# Interface swaps in a nanobody against a bacterial transposon-transfer assisting protein

The target was a bacterial transposon-transfer assisting protein.

Target sequence: MDKFTVEEINLMCVYEGQDRTGMIADIKNVIPHIQDSDMVELAGQVLGKLETMSDAEFTEVALEATE

Starting nanobody, numbered sequentially along the chain: EVQLVESGGGLVQPGGSLTLSCAASGSTSRILIMAWYRQAPGKKRELVAEIEVAGKTKYMDSVKGRFTISRDNAKNSVYLQMNSLRAEDTAVYYCAATEFPPSRGVPKHWGQGTLVTVSS

Structure prediction before any mutation:
């Protein structure tokens, strides 16, 4: 099971309440509006991990905001 | 540094309308979410509406159908159209911004607030 970094989890929390496919779609829609290359890279890393996991694996990911 | 400046608050009668504006300046290239929060006296600050950079919106239930958030990315500005105003909408309204990557559930950048009073 792939691990997500803290920054990746925090991004995913923005789209909390989505299934895996819905989260993938929402993050893909954000990328064309991002001007910062580091932001594009982070979003791409999250997408890559989401696209290579199963729906069952996705339900095991604990989404929690960090302080 | 990001700075947020609100405008458009004022006194309005019940059933009336008001448009709030917020302009972001400074290092705005990393802003992901812009939002409006409000705080009435003796109450917790609460999210009213938010809009992310691709245009996806969320609203609190009590304002759905009455308030509309919109965003102009070229101007780094967010707007809140408030219609059918009620006395319970009286509050200080705060513009807020969350940068990418988000690090907490609460925005890190806040304006000073603009007062909206709904009273007959």
């Amino acid at each position: 099971m792939d691990k997500f970094t803290v920054e990746e989890i925090n991004l995913m929390c923005v789209y909390e309440g989505q299934d895996r496919t819905g989260m993938i779609a929402d993050i893909k829609n954000v990328i064309p509006h991002i001007q910062d290359s580091d932001m594009v890279e982070l979003a791409g890393q999250v997408l890559g991990k989401l696209e290579t996991m199963s729906d069952a694996e996705f339900t095991e990911v604990a989404l929690e905001a960090t302080e | 540094e990001v700075q947020l400046v609100e405008s458009g608050g004022g006194l309005v009668q019940p059933g009336g309308s008001l448009t709030l504006s917020c302009a972001a300046s400074g290092s705005t290239s990393r802003i992901l979410i812009m939002a409006w929060y409000r705080q009435a006296p003796g109450k917790k600050r609460e999210l009213v509406a938010e809009i992310e950079v691709a245009g996806k919106t969320k609203y609190m239930d009590s304002v759905k159908g009455r308030f509309t958030i919109s965003r102009d990315n070229a101007k780094n500005s967010v707007y809140l159209q408030m219609n059918s105003l009620r006395a319970e909408d009286t509050a200080v309204y705060y513009c807020a911004a969350t940068e990418f990557p988000p690090s907490r559930g609460v925005p890190k950048h806040w304006g000073q607030g603009t007062l909206v009073t709904v009273s007959s």

Nothing was measured experimentally; every structure and outcome here is a computed prediction.

## CDR2 and CDR3 against the target helices

The V53→Y, F100→Y mutant was predicted to bind less avidly than the starting design, which served as the running best. Originally, V53 in CDR2 rested against target H33, and F100 in CDR3 lay on the hydrophobic side chains of target L11, M39 and L42. The mutant could not be placed reliably on the target, so neither tyrosine could be singled out, and both were discarded.

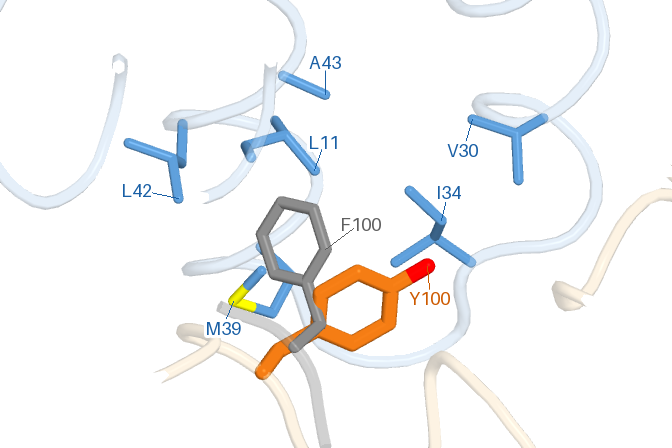
Binder F100→Y near target L11, M39 and L42, with the old side chain gray, the new one orange and target residues blue. Here and below, any dashes link polar atoms that lie close in one sampled model; the discussion ignores those that don't recur across predictions.

The predicted binding outcome for V53→L, compared with the running best, was a gain. Valine had reached only target H33, whereas leucine also met V30 and I34, suggesting that its extra length filled this largely nonpolar patch better. Elsewhere, binder E52 settled against target Y15 and binder P101 lost contact with target L42. This mutant became the running best.

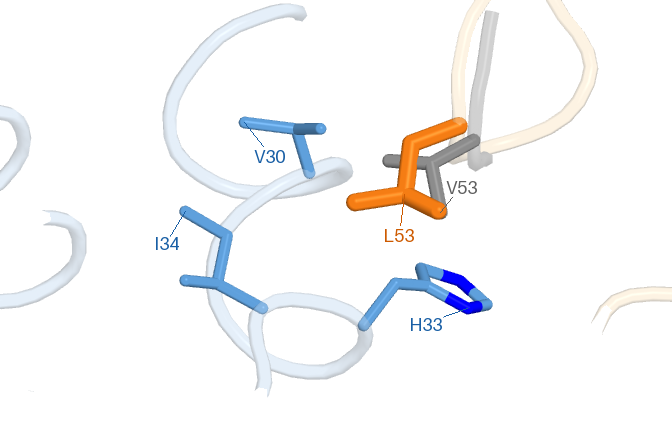
Binder V53→L beside target V30, H33 and I34.

All told, the F100→Y variant was expected to bind about as strongly as the running best. Phenylalanine had contacted target L11, I34 and M39; tyrosine gave up I34, added N10 and L42, and hydrogen-bonded to the E7 backbone. Among other changes, binder P102 lost its backbone hydrogen bond to target N10, so gains and losses may have cancelled. The swap was not kept, but its tolerance here pointed to Y53 as the likelier problem in the first mutant.

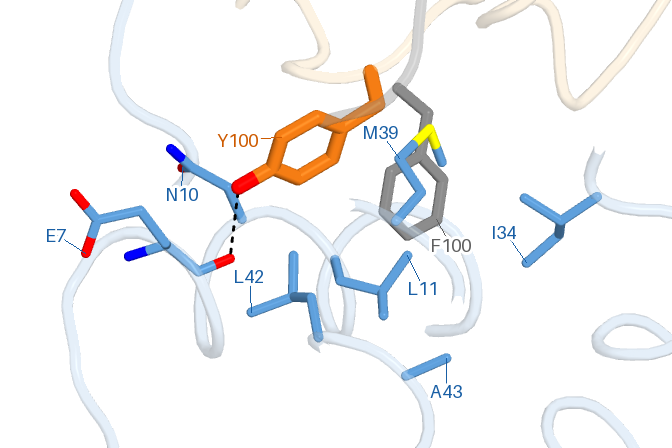
Binder F100→Y among target E7, N10, L11, I34, M39 and L42.

The S29→L, L53→T mutant was predicted to bind less avidly than the running best and was dropped. In CDR1, L29 lay against target Q35, which serine had only grazed. T53 retained target H33 but lost V30 and I34. The smaller, more polar side chain at 53 was the likely cause, although neither swap was tested alone.

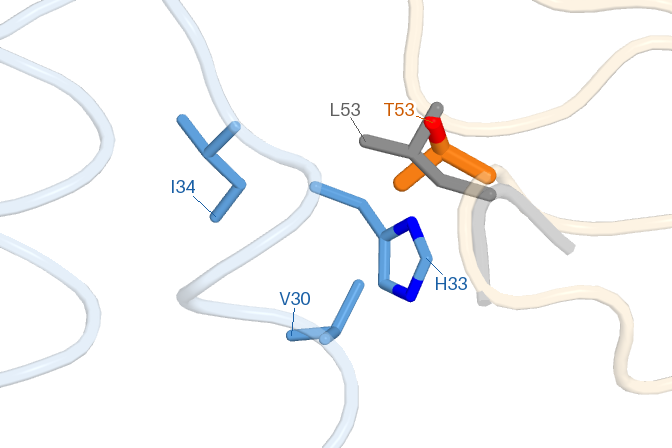
Binder L53→T beside target V30, H33 and I34.

## Around target N10, Y15 and the C-terminal tail

For G105→K, the computed binding outcome against the running best was a wash. Glycine and lysine at this CDR3 position both only brushed target E67, and the added positive charge formed no salt bridge. Glycine was retained.

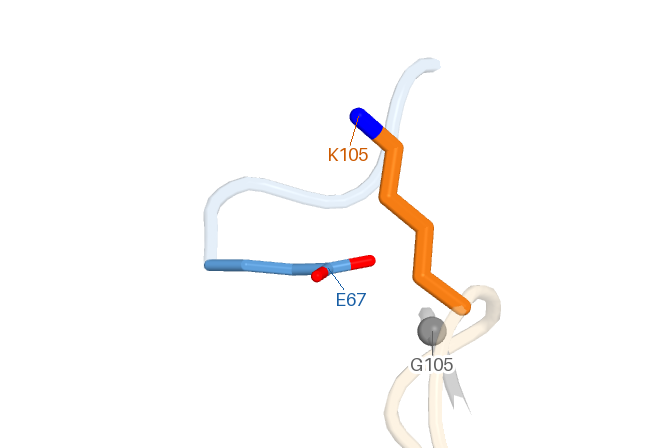
Binder G105→K near target E67.

Overall, the E52→D, P102→R variant was modelled to bind much as the running best did, and was not adopted. In CDR2, D52 preserved the hydrogen bond to target Y15 but no longer lay against it. In CDR3, proline had contacted target N10, L11 and V14, with a backbone hydrogen bond to N10, while arginine merely skimmed E7 and N10. Binder R104 gained contact with target E67, but the contacts did not clearly explain why the losses cost so little.

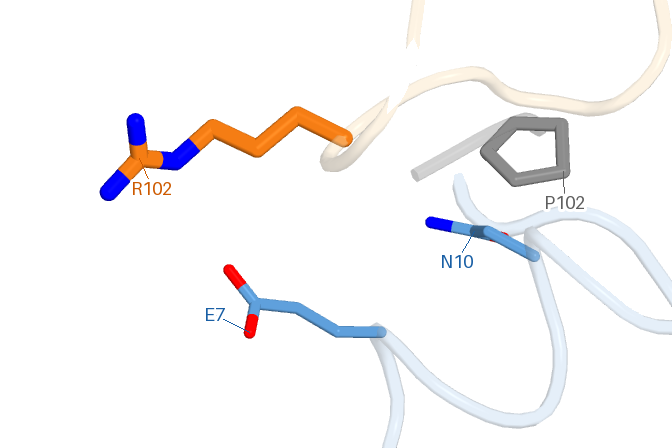
Binder P102→R near target E7 and N10, with the old binder superimposed on the new pose.

The P102→I, G105→H mutant was expected to bind about as avidly as the running best. I102 kept the backbone hydrogen bond to target N10 and contacted C13, V14 and A65, while H105 hydrogen-bonded to the backbone of target E67. Losses elsewhere, including the contact of binder I33 with target V14, may have offset these additions. Neither swap was carried forward.

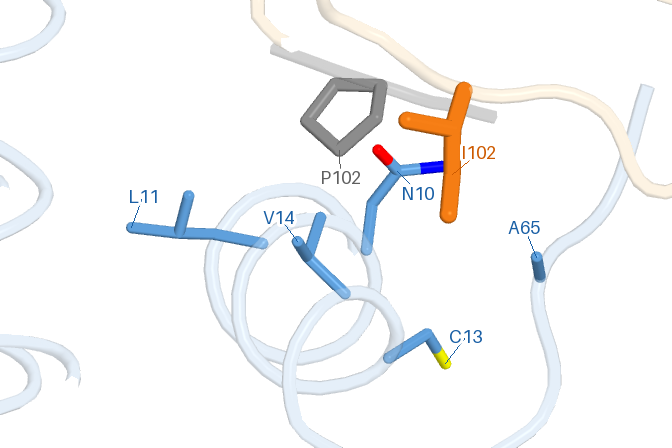
Binder P102→I among target N10, L11, C13, V14 and A65.

## Loop contacts from target V14 to D36

The predicted binding outcome for E52→N with L53→I, relative to the running best, was a loss. E52 had hydrogen-bonded to target Y15, and L53 had covered target V30, H33 and I34, but the mutant yielded no dependable bound structure and was rejected. Isoleucine branches closer to the backbone than leucine and may have fitted less well, though the loss of charge at 52 could also have mattered.

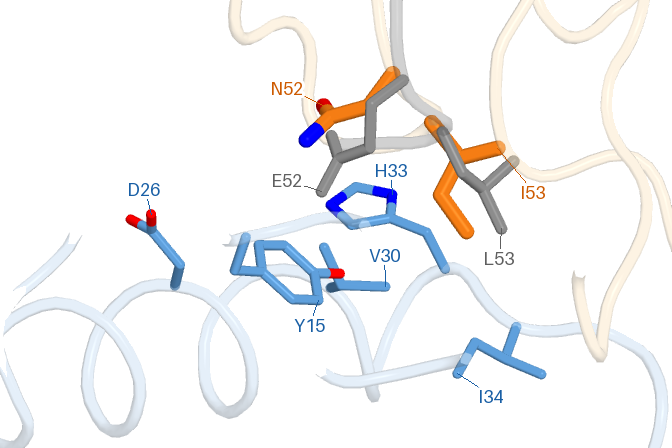
Binder L53→I and E52→N near target Y15, D26, V30, H33 and I34.

On balance, the I33→L variant was predicted to bind no differently from the running best. Isoleucine in CDR1 had rested on target V14, which leucine scarcely reached. That contact appeared to tolerate loosening, and I33 stayed.

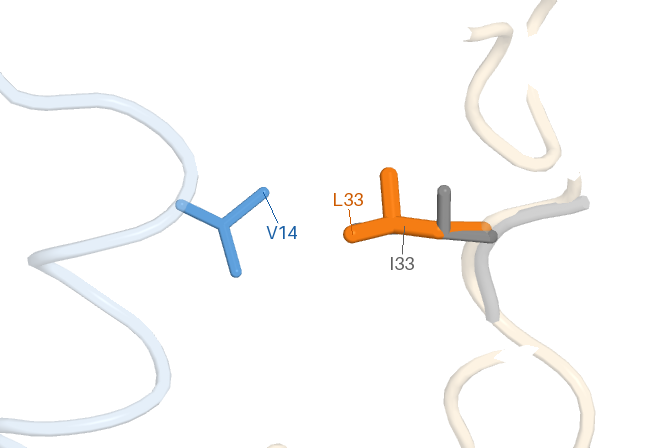
Binder I33→L beside target V14.

The L53→F, A54→N mutant was expected to bind far less avidly than the running best and was discarded. L53 and its CDR2 neighbour A54 had together covered target N29, V30, H33 and I34, and the mutant had no trustworthy placement. An aromatic ring at 53 or a larger, polar residue at 54 could have crowded this helical surface.

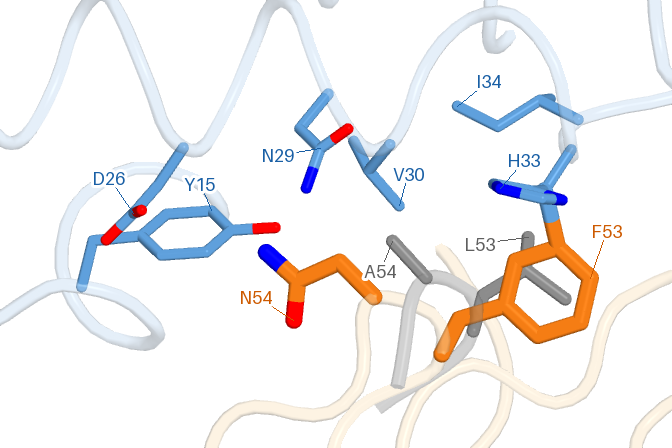
Binder L53→F and A54→N near target N29, V30, H33 and I34.

With the running best as the reference, the computed binding outcome for E99→Q was neutral. Neither side chain at this CDR3 position made lasting contact with the target, consistent with the charge mattering little. E99 was retained.

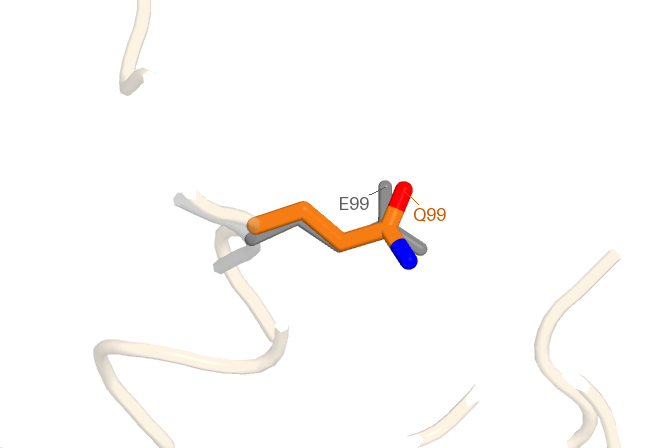
Binder E99→Q, with no target residue close enough to be drawn.

All told, the variant with E52→D alone was modelled to bind about as strongly as the running best. Like glutamate, aspartate lay against target Y15 and hydrogen-bonded to it, so either length of acidic side chain seemed adequate. The swap was not kept.

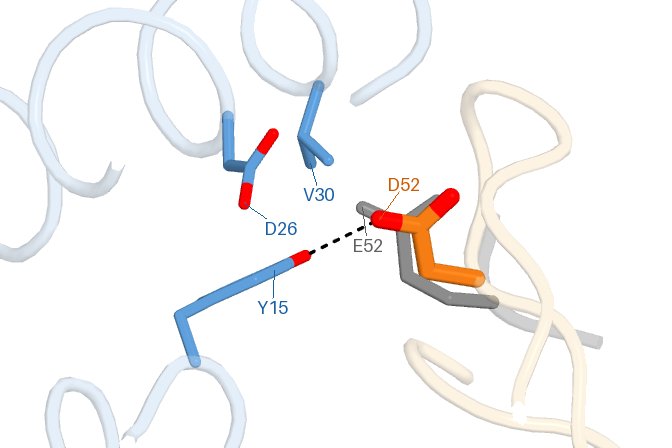
Binder E52→D near target Y15, D26 and V30.

The R30→Y, I33→N mutant was predicted to bind far less avidly than the running best. In CDR1, R30 had formed a salt bridge with target D36, and I33 had made a nonpolar contact with target V14. No reliable complex emerged, and the pair was dropped. Removing the positive charge, placing an amide against valine, or both could have been responsible.

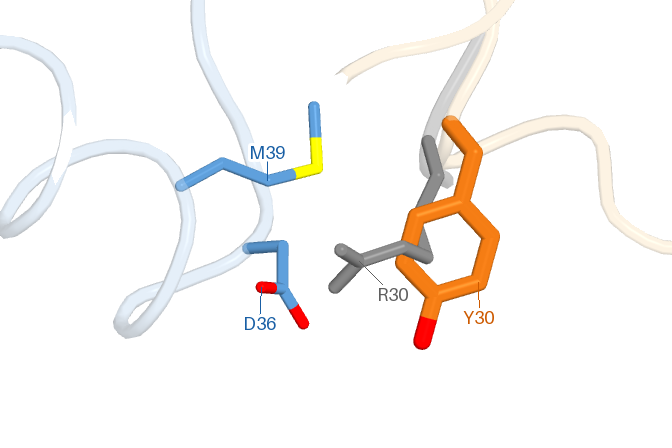
Binder R30→Y near target D36 and M39.

The expected binding outcome for S29→D, set against the running best, was a wash. Serine had grazed target Q35 and D36, and aspartate grazed only Q35. The position seemed too peripheral for the new charge to matter, and serine stayed.

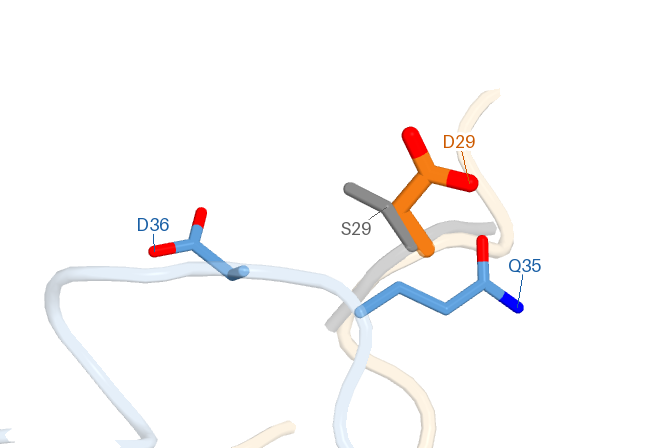
Binder S29→D near target Q35 and D36.

## The CDR3 and CDR2 sides of the interface

Overall, the variant with P102→R alone was predicted to bind much like the running best, and was not adopted. Proline's contacts with target L11 and V14 and its backbone hydrogen bond to N10 disappeared, leaving only a glancing touch on N10. Again, the contacts did not explain the tolerance.

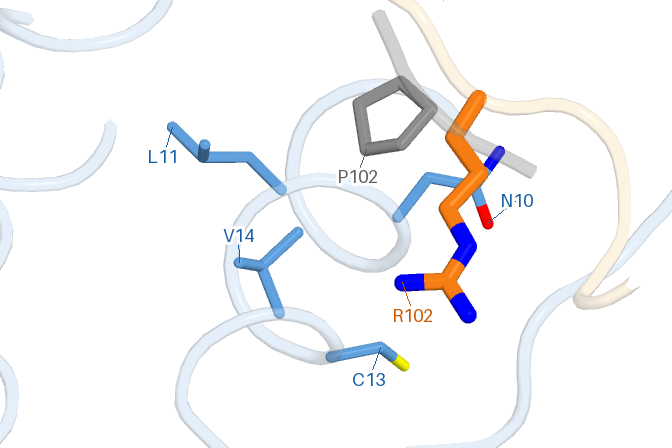
Binder P102→R near target N10, L11, C13 and V14.

The L53→D, K56→N mutant was expected to bind far less avidly than the running best. L53 had occupied the largely nonpolar patch at target V30, H33 and I34, while K56 in CDR2 had lain against target Y15 and formed a salt bridge with D26. The mutant could not be positioned with confidence and was rejected. Putting a carboxylate on that patch and removing the salt bridge were both plausible penalties.

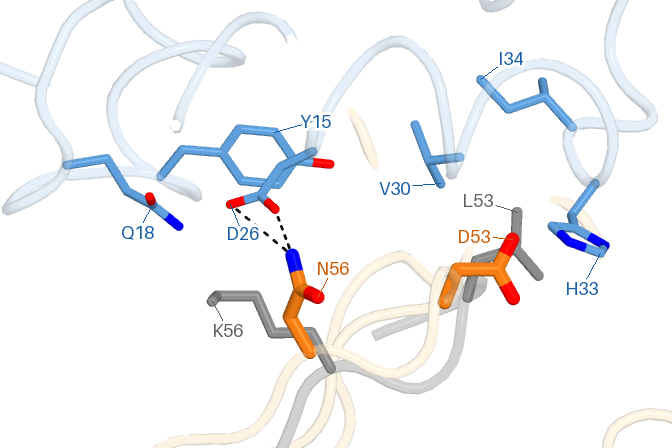
Binder L53→D and K56→N near target Y15, D26, V30, H33 and I34.

The predicted binding outcome for S103→R with P107→I, compared with the running best, was a large gain. Neither CDR3 residue engaged the target closely: R103 brushed target N10 and T66, as serine had, plus E67, and position 107 made no persistent contact before or after. However, binder R104 gained backbone hydrogen bonds to target N10 and T66, while binder P102 let go of target N10 and binder F100 lost target L11. The swaps may therefore have acted indirectly by rearranging the loop, though neither could be credited alone. This mutant became the running best.

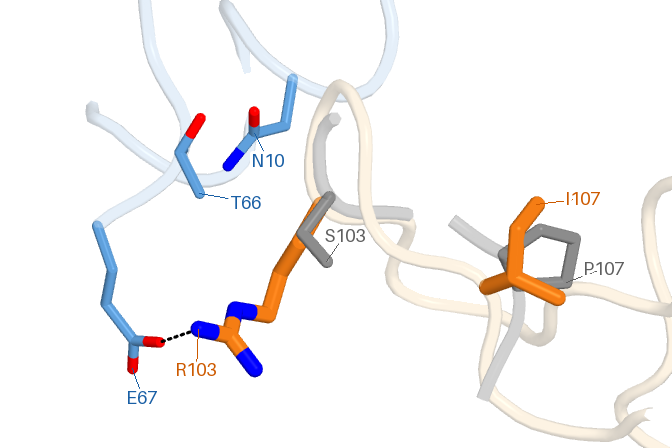
Binder S103→R and P107→I, with target N10, T66 and E67.

All told, the S29→Y, P101→N variant was predicted to bind far more weakly than the running best and was discarded. Y29, like serine, made only glancing contact near target Q35. P101 in CDR3 had rested on target E7 and M39, whereas asparagine held no stable contact. The binder shifted, separating its A54 from target V30 and breaking the hydrogen bond from its K58 to the target V14 backbone. Losing proline's contacts and rigidity was the likelier cause, although the swaps were not separated.

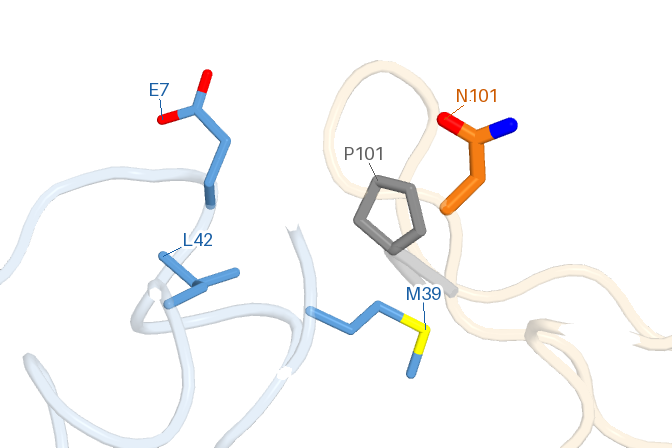
Binder P101→N near target E7, M39 and L42.

## The interface as a whole

The best design carried V53→L, S103→R and P107→I. It was predicted to bind far better than the starting nanobody, and its interface was modelled with confidence.

Best design: EVQLVESGGGLVQPGGSLTLSCAASGSTSRILIMAWYRQAPGKKRELVAEIELAGKTKYMDSVKGRFTISRDNAKNSVYLQMNSLRAEDTAVYYCAATEFPPRRGVIKHWGQGTLVTVSS

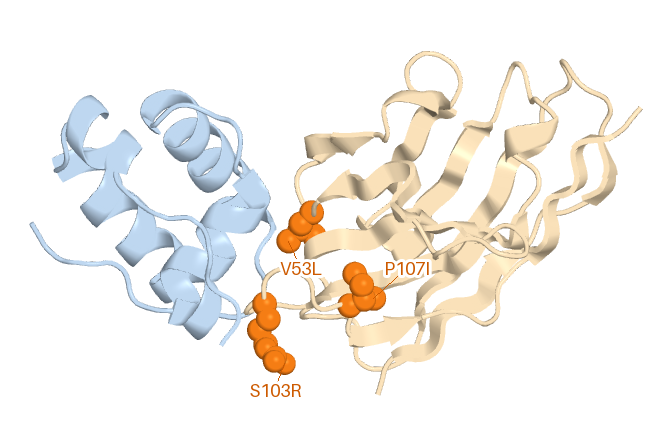
The whole final complex, with the target pale blue, the binder pale orange and side chains that differ from the start shown as orange spheres.

The predictions favored leucine at binder position 53, spanning target V30, H33 and I34. Around it, the best design kept a small A54 against target V30, an acidic residue at 52 hydrogen-bonded to target Y15, and K58 bonded to the target V14 backbone. Positive side chains at binder 30 and 56 paired with target D36 and D26, respectively, and either isoleucine or leucine served at binder 33.

In CDR3, the predictions favored an aromatic residue at 100 and proline at 101, both against target M39. They also favored R103 and I107 together, with which binder R104 made backbone hydrogen bonds to target N10 and T66, alongside a salt bridge to E16. Binder positions 29, 99, 102 and 105 each accepted a single swap without predicted benefit.

The predictions disfavored mutants that put aromatic, polar, charged or β-branched residues in place of L53, or that replaced R30, I33, E52, A54, K56 or P101 with neutral polar residues. Each of those losses came from a pair of swaps, so the cost at any one position remained an inference.